The target was a plant bHLH transcription factor ACT-like domain-containing protein.

Target sequence: MQVSVSSVELEKKRGFRINVSMEKSQPELLTSVLEAFEELGLDVLDADVSCADDTAFRLEALGSSQSEAAERSVDEQMVRHAVLQAIKKCMDGSSI

Starting antibody Fv, numbered sequentially along each chain: VH: EVQLVESGGGLVQPGGSLRLSCAASGFTLSDYFMHWVRQAPGKGLEWVASIRTKIGSISYADSVKGRFTISADTSKNTAYLQMNSLRAEDTAVYYCARRAIYVTSSGRISYAFDYWGQGTLVTVSS VL: DIQMTQSPSSLSASVGDRVTITCRASQSIYYQLAWYQQKPGKAPKLLIYSADSLESGVPSRFSGSRSGTDFTLTISSLQPEDFATYYCQQLVRRSGLTFGQGTKVEIK

The predicted pose of the binder on its target:
């Protein structure tokens, strides 16, 4: 499992680019990661998903803050943590 | 077989209150963002409010903040719009809609409102 | 807030005509745009998602395109059932999910 987050500047707003790579996909994984963005007040601007098969998951997404308040209260560590927590909830919710 | 049915519209005086319901069937309401969109007679579409119960996300248009409250009862698979301090400009057909996530053939992710109810009319007049 | 400026507000056309409707966003929304059709007394119906992708069951005479912040809905050969009002919608913002003002397509 690999999650990377970097800051970018988008039309005078602070944004974040994320990359998520997992060797095993789960139901709801895409939705859960996108919702982690929305919980932080980030808009999903541009996002692409690649599922080579039922097992692999790759997501690249670009999110921007919705307001100056959200921009100042959100950093790369918070985004990475929110995404990791969303993935963890999906993994723990799966039954064998 | 996805269906959304609004109810609770009617005639009310300015300053009054109404509660709208959006009963969902064919899907689990708490798995989606649900929205209210209104359309004044002869006018365009205006987004009003949204809710995602699983993540506790709620948003309002500036025109209704402080007067309208969106909520949901997951056990009844129903969303609600409590409308207080109603004004003449709130007169409209109120639709509920479901936001879906789409993935294009190239893997591009986008959103759209894939199912709408038939609407319920709210008339605010003296 | 992101404003969606839709044009024209109305147009008259004949069956078989090529119809073009435009929508401009006040800032970049990438591909987060949908097009809807609404007939009198009915709820809106999704036509196009992701600016250029056709919803299932929608006739192939409908198409969408994007050039920067300019978006176009095209009906290649207008049919009698296409006389309706069309709306664009941006879906970038979690709040302030704005629609264009609408374009009424009427029979000439």
């Amino acid at each position: 499992m690999q999650v990377s987050v970097s800051s970018v500047e988008l039309e005078k707003k602070r944004g974040f680019r994320i990359n998520v790579s997992m060797e095993k996909s789960q139901p709801e994984l895409l939705t859960s990661v996108l919702e982690a963005f929305e919980e932080l007040g980030l808009d999903v601007l541009d996002a692409d998903v690649s599922c080579a098969d039922d097992t692999a998951f790759r997501l690249e997404a670009l999110g921007s803050s919705q307001s100056e308040a959200a921009e100042r209260s959100v950093d790369e560590q918070m985004v990475r943590h929110a995404v990791l927590q969303a993935i963890k909830k999906c993994m723990d919710g799966s039954s064998i | 077989e996805v269906q959304l049915v609004e109810s609770g519209g009617g005639l009310v005086q300015p300053g009054g209150s109404l509660r709208l319901s959006c009963a969902a069937s064919g899907f689990t309401l708490s798995d989606y963002f649900m929205h209210w969109v209104r359309q004044a007679p002869g006018k365009g579409l205006e987004w009003v409010a949204s809710i995602r119960t699983k993540i506790g996300s709620i948003s309002y248009a500036d025109s209704v903040k402080g007067r309208f409250t969106i909520s949901a009862d997951t056990s009844k698979n129903t969303a609600y719009l409590q409308m207080n301090s109603l004004r003449a400009e709130d007169t409209a057909v109120y639709y509920c809609a479901r936001r879906a996530i789409y993935v294009t053939s190239s893997g591009r992710i986008s959103y759209a409102f894939d199912y709408w109810g038939q609407g319920t009319l709210v008339t605010v007049s003296s | 807030d992101i404003q969606m400026t839709q044009s024209p507000s109305s147009l008259s056309a004949s069956v078989g005509d090529r119809v073009t409707i435009t929508c401009r966003a006040s800032q970049s929304i990438y591909y987060q745009l949908a097009w809807y059709q609404q007939k009198p007394g009915k709820a809106p119906k999704l036509l196009i998602y992701s600016a250029d992708s056709l919803e299932s069951g929608v006739p192939s005479r409908f198409s969408g395109s994007r050039s920067g912040t300019d978006f176009t809905l095209t009906i290649s050969s207008l049919q009698p059932e296409d006389f309706a009002t069309y709306y664009c919608q941006q879906l970038v913002r979690r709040s302030g999910l704005t629609f264009g003002q609408g374009t009424k397509v009427e029979i000439k």

All structures and binding changes were computed rather than measured, with each outcome reflecting how a structure prediction model rated that variant's interface.

## Round 1: VL S95N

VL S95, in CDR-L3, only grazed target Q66. With asparagine there, predicted binding was improved, and the variant became the reference. N95 made similarly faint contact with Q66, while neighbouring VL R94 lost its contacts with target E38, so the contacts did not explain the gain.

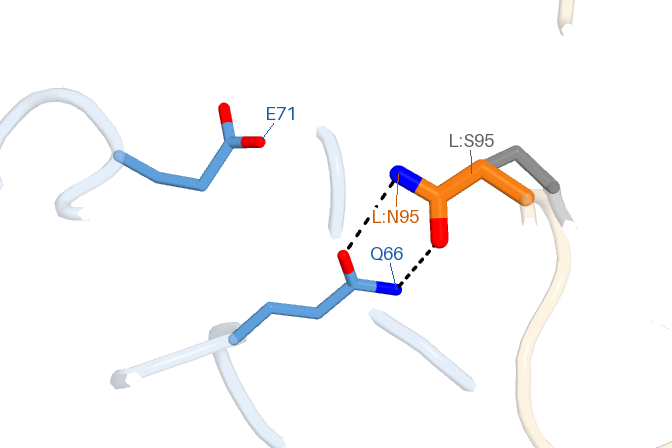
VL S95N near target Q66 and E71, with the old side chain in gray, the new one in orange and target residues in blue. These views use one predicted model apiece and draw its polar contacts as dashes; only those that persist from model to model count as bonds in the text.

## Round 2: VH A100G + VH I101P + VL Q32N

In CDR-H3, VH A100 had no steady target contact and VH I101 rested against target L34. VL Q32, in CDR-L1, brushed target V44 and L45. The variant scored far below the reference.

VH P101 still met L34, and VL N32 hydrogen-bonded to the L45 backbone, but the salt bridge from VH R99 to target E38 disappeared. Glycine and proline both alter backbone preferences and may have reshaped CDR-H3, although no substitution was tested alone.

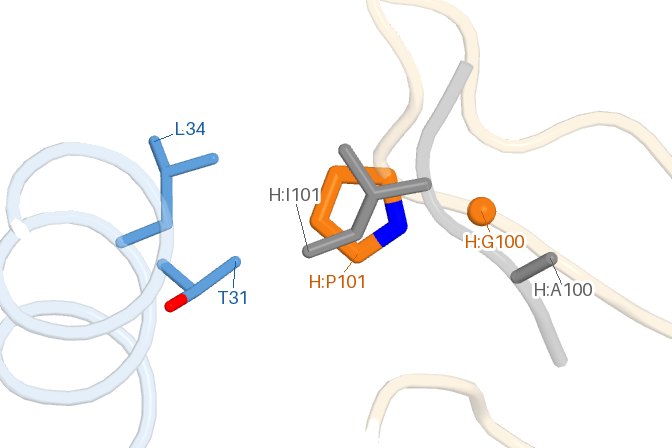
VH A100G + VH I101P with target T31 and L34.

## Round 3: VH I55L

VH I55, in CDR-H2, lay against the helical target residues E35 and E39. The substitution was predicted to be neutral and was not kept. Leucine reached the same glutamates, suggesting that either branching pattern suited this spot.

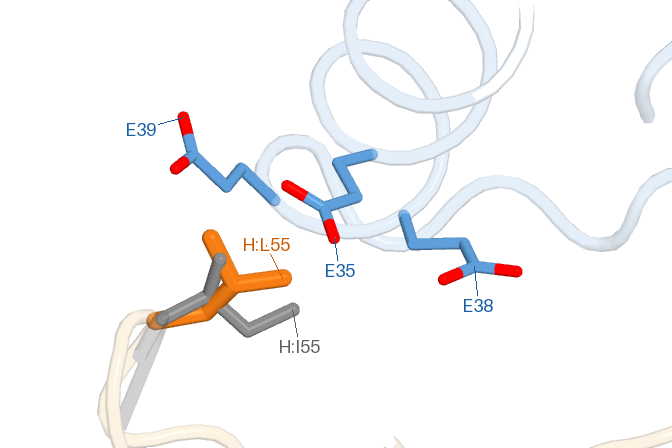
VH I55L beside target E35, E38 and E39.

## Round 4: VL R94K

VL R94, in CDR-L3, used its backbone to hydrogen-bond to target D43. Predicted binding was essentially unchanged with lysine, and the reference stood. K94 retained that bond and added one to the target E38 backbone. The tolerance plausibly arose because lysine is also long and positive, and the D43 bond needed no particular side chain.

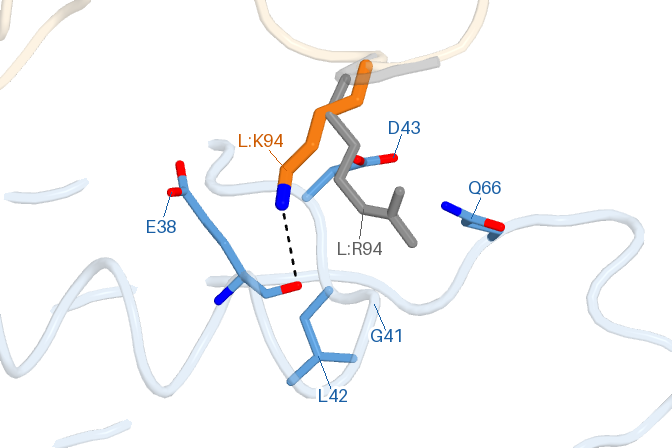
VL R94K with target E38, L42 and D43.

## Round 5: VL V92M

VL V92, in CDR-L3, sat against L45 on a target strand. The methionine variant was predicted to bind far worse. The model could not place it confidently, leaving no new contacts to interpret. A longer, more flexible side chain may have been hard to accommodate where compact valine fitted.

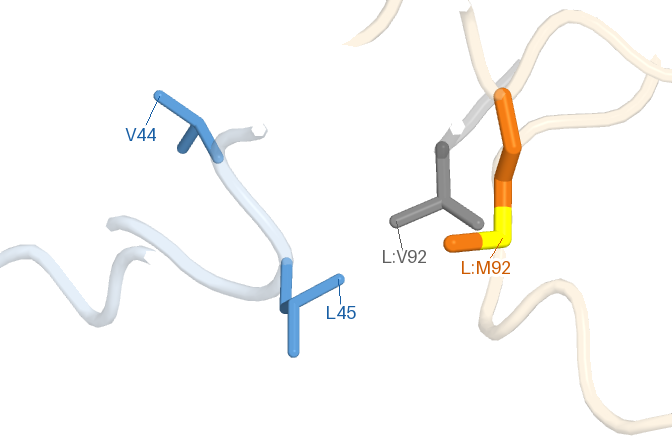
VL V92M beside target V44 and L45.

## Round 6: VH I55H + VL Y30V + VL V92I

VH I55 contacted target E35 and E39, VL Y30 in CDR-L1 spanned target L45, D46 and L62, and VL V92 also met L45. Together, the substitutions were predicted to be strongly deleterious.

VL I92 preserved its contact, but VL V30 reached only D46, and VH H55 merely skimmed target E38 and E39. Losing the aromatic ring's cover over two leucines was a plausible cost, though it could not be separated from the other changes.

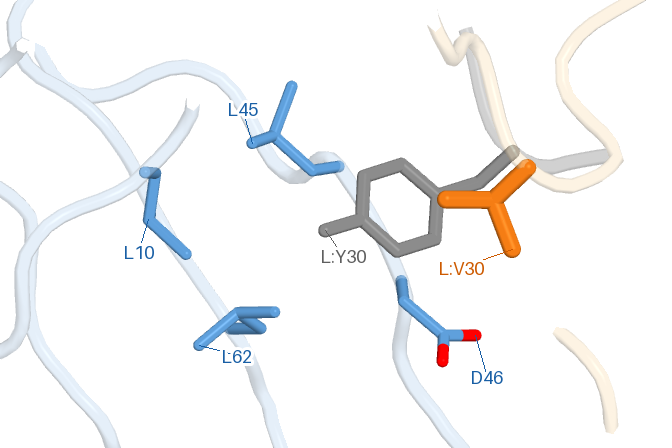
VL Y30V with target L45, D46 and L62.

## Round 7: VH R99H + VH G107D + VL N95V

In CDR-H3, VH R99 formed a salt bridge with target E38, and VH G107 made a backbone-to-backbone hydrogen bond with target V49. VL N95 lightly touched target Q66. Predicted binding was sharply reduced, and no reliable binding geometry emerged.

Histidine, shorter and mostly uncharged, would be a poor replacement in the salt bridge, and aspartate might have disturbed the backbone pairing. Their individual effects remained unresolved.

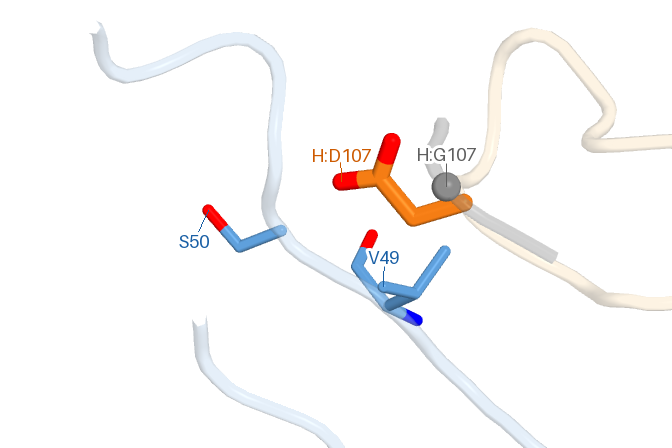
VH G107D near target V49 and S50.

## Round 8: VH G107R + VH R108N + VL R94N

VH G107 paired with the target V49 backbone, VH R108 grazed target A47 and D48, and the VL R94 backbone bonded to target D43. This combination scored far below the reference, and its placement on the target was uncertain. Glycine may have permitted a loop shape that other residues disfavor, but the two arginine replacements could also have contributed.

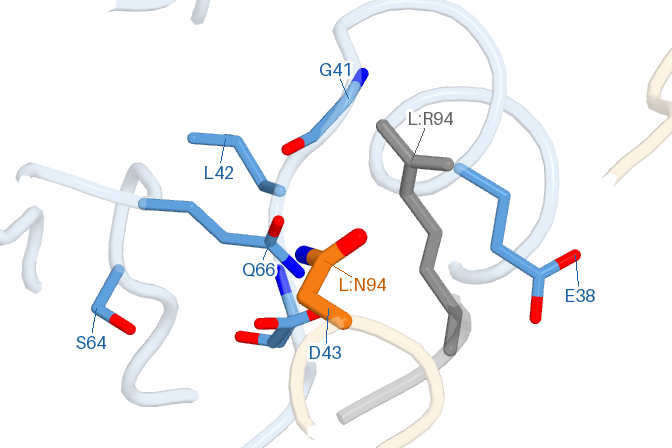
VL R94N overlaid on the reference pose, with target E38, L42 and D43.

## Round 9: VH V103L + VL I29F + VL Y30K

VH V103, in CDR-H3, contacted target V49. In CDR-L1, VL I29 brushed target L45, while VL Y30 covered target L45, D46 and L62. The variant was predicted to bind much worse and yielded no dependable complex.

Lysine might seem a good partner for D46, but it lacks tyrosine's broad face for the adjacent leucines. That loss, or crowding from the two enlarged side chains, could have accounted for the result.

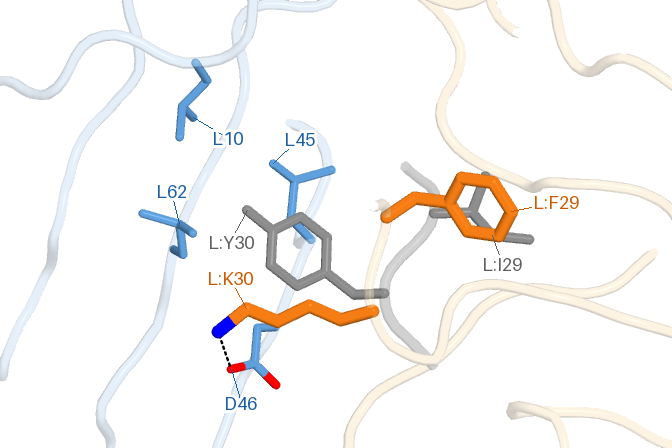
VL I29F + VL Y30K with target L45, D46 and L62.

## Round 10: VL R93H

VL R93, in CDR-L3, formed a salt bridge with target D43. The histidine variant scored about level with the reference and was not adopted.

H93 leaned against target Q66 instead, and VL R94 regained a hydrogen bond to the target E38 backbone. Either the salt bridge contributed little or these contacts offset its loss.

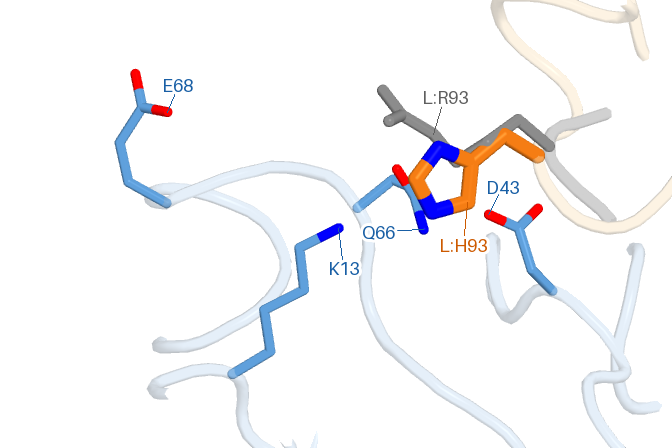
VL R93H among target K13, D43, Q66 and E68.

## Round 11: VL V92Y

VL V92, lying against target L45, was this time exchanged for tyrosine. Predicted binding was greatly reduced.

Y92 still touched L45, and new hydrogen bonds appeared elsewhere in VL, but VH F33 lost contact with target E38 and VH Y111 with target V44. The bulky ring may have shifted how the antibody sat. Together with the methionine result, this suggested a tight size limit at VL 92.

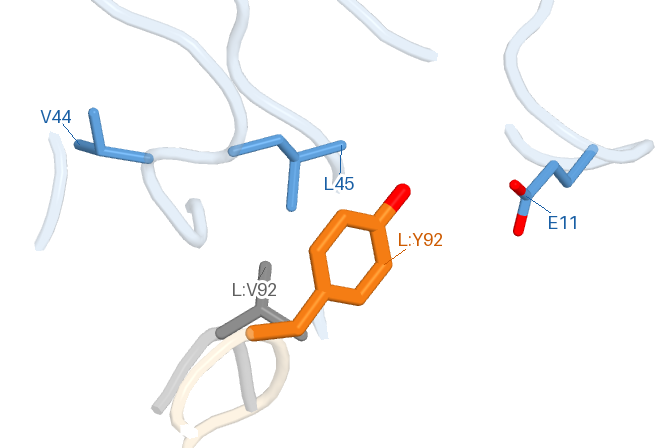
VL V92Y with target E11, V44 and L45.

## Round 12: VH F33Y

VH F33, in CDR-H1, rested against target E38. Adding a hydroxyl was predicted to be neutral, so phenylalanine stayed. Y33 kept the ring contact and hydrogen-bonded to E38. Such a bond can bring little net benefit, possibly because both partners must give up bonds to water.

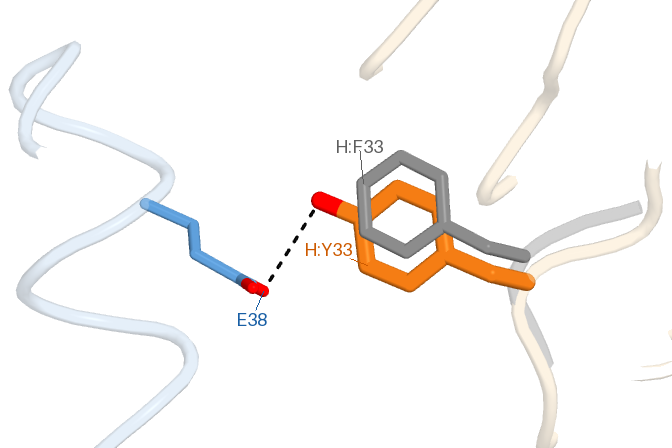
VH F33Y beside target E38.

## Round 13: VH R52H + VH V103W + VH R108M

VH R52, in CDR-H2, formed a salt bridge with target E35. VH V103 met target V49, and VH R108 skimmed target A47 and D48. The set was predicted to be highly deleterious, and the model found no convincing arrangement of the complex. Removing positive charge beside an acidic helix and introducing a large indole beside a strand were both possible causes.

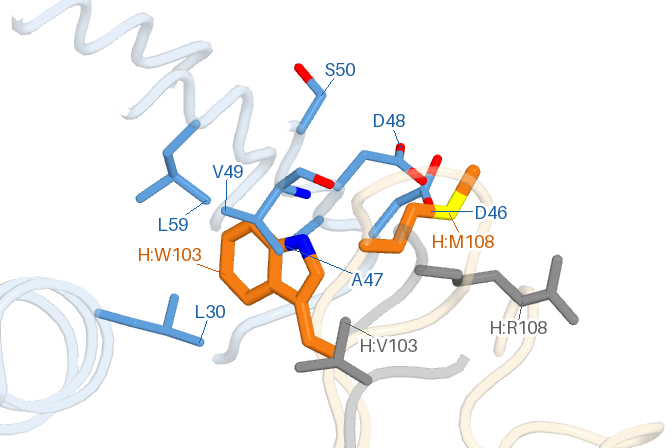
VH V103W + VH R108M overlaid on the reference pose, with target A47, D48 and V49.

## Round 14: VH I55L + VH S57V + VH I101V

VH I55 touched target E35 and E39, its CDR-H2 neighbour VH S57 had no consistent target contact, and VH I101 lay against target L34. The variant scored above the reference and replaced it, carrying all three substitutions forward alongside VL S95N.

VH L55 now reached target E38 as well, VH V57 grazed E38, and VH V101 kept only faint contact with L34. VH R52 gained a salt bridge to E38, so a closer fit around the acidic helix was a likely reason. Because VH I55L alone had been neutral, the gain apparently required at least one of its companions.

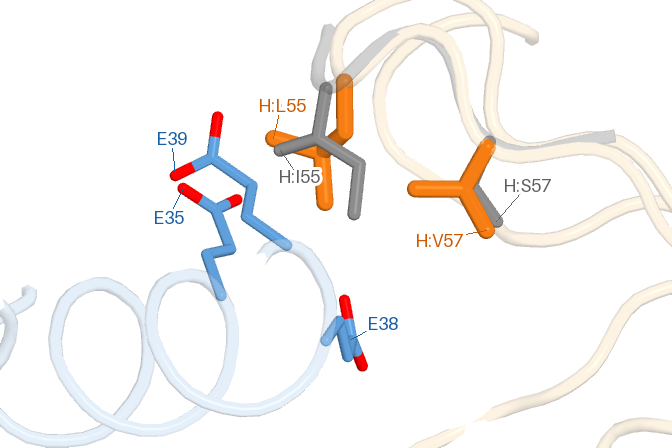
VH I55L + VH S57V with target E35, E38 and E39.

## Round 15: VH G107L + VL Q32V + VL R93K

In the new reference, VH G107 and VL Q32 hydrogen-bonded to the backbones of target V49 and V44, respectively. VL R93 formed a salt bridge with target D43 while lying near the like-charged target K13. The variant was predicted to bind far worse and could not be positioned reliably.

Valine cannot make glutamine's side-chain hydrogen bonds, and replacing the glycine may again have strained CDR-H3. Neither explanation was tested separately.

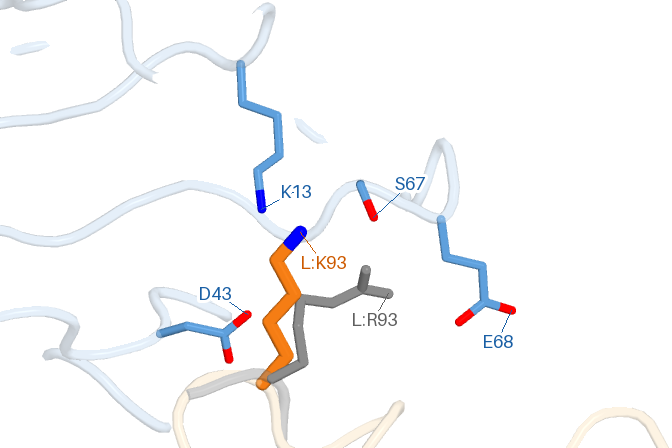
VL R93K overlaid on the reference pose, with target K13, D43 and E68.

## Round 16: VH V103K + VH I109V + VL Q27Y

VH V103 lightly touched target L30 and V49. VH I109, also in CDR-H3, nestled against target L30, A47 and V49 and paired with the A47 backbone. VL Q27, in CDR-L1, grazed target E11. Predicted binding was steeply reduced.

VH V109 kept the same partners, VH K103 brushed V49, and VL Y27 settled against E11. Elsewhere, VH R52 lost its salt bridge to target E38 and VL N95 its hydrogen bond to target Q66. A smaller side chain and a new charge at the hydrophobic patch may have loosened the overall fit.

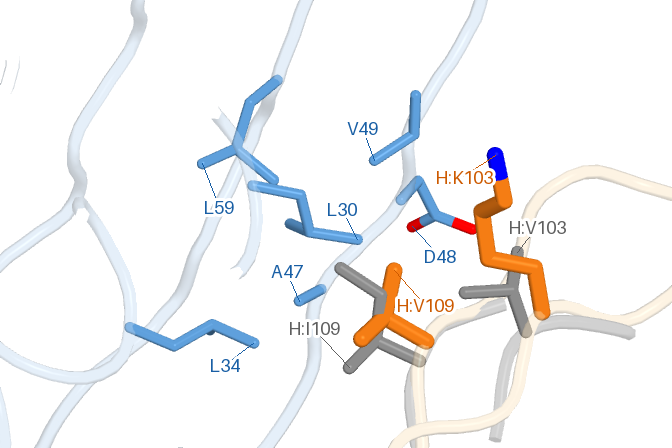
VH V103K + VH I109V with target L30, A47 and V49.

## The final design and its lessons

The best design was the round 14 variant, VH I55L + VH S57V + VH I101V + VL S95N. It was predicted to bind far better than the starting antibody, and its interface was modelled with confidence.

Final sequence: VH: EVQLVESGGGLVQPGGSLRLSCAASGFTLSDYFMHWVRQAPGKGLEWVASIRTKLGVISYADSVKGRFTISADTSKNTAYLQMNSLRAEDTAVYYCARRAVYVTSSGRISYAFDYWGQGTLVTVSS VL: DIQMTQSPSSLSASVGDRVTITCRASQSIYYQLAWYQQKPGKAPKLLIYSADSLESGVPSRFSGSRSGTDFTLTISSLQPEDFATYYCQQLVRRNGLTFGQGTKVEIK

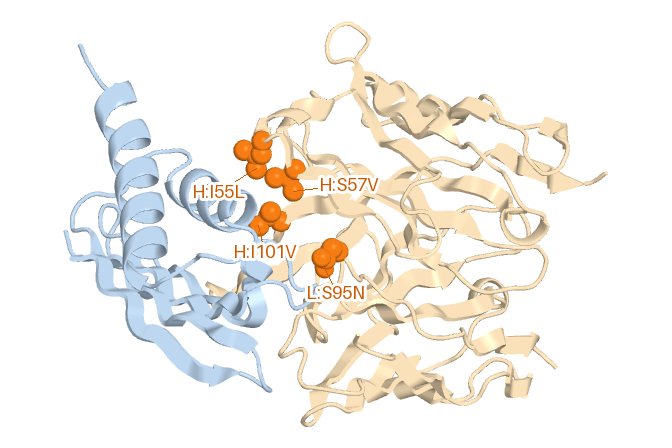
The final complex, with the target in pale blue, the antibody in pale orange and side chains that differ from the start as orange spheres.

At the target's acidic helix, formed in part by E35, E38 and E39, the predictions favored arginines at VH 52 and 99, supported by an aromatic ring at VH 33 and an aliphatic side chain at VH 55. Valines at VH 57 and 101 were beneficial as a set with VH L55.

Along the target strand from D43 to V49, the favored design combined backbone hydrogen bonds with close hydrophobic contact. VH G107 and I109 paired with the strand, and I109 also covered target L30 and V49. VH Y111 and VL Q32 engaged target V44, while aromatic VL Y30 and compact VL V92 shared target L45. Nearby, asparagine was preferred to serine at VL 95, and VL R93H and VL R94K were each tolerated.

The clearest thing to avoid was a large side chain at VL 92. The predictions also argued against replacing VH G107, removing the VL Y30 ring, exchanging VH R52 or R99 for histidine, or enlarging VH V103, although those warnings came only from combined substitutions.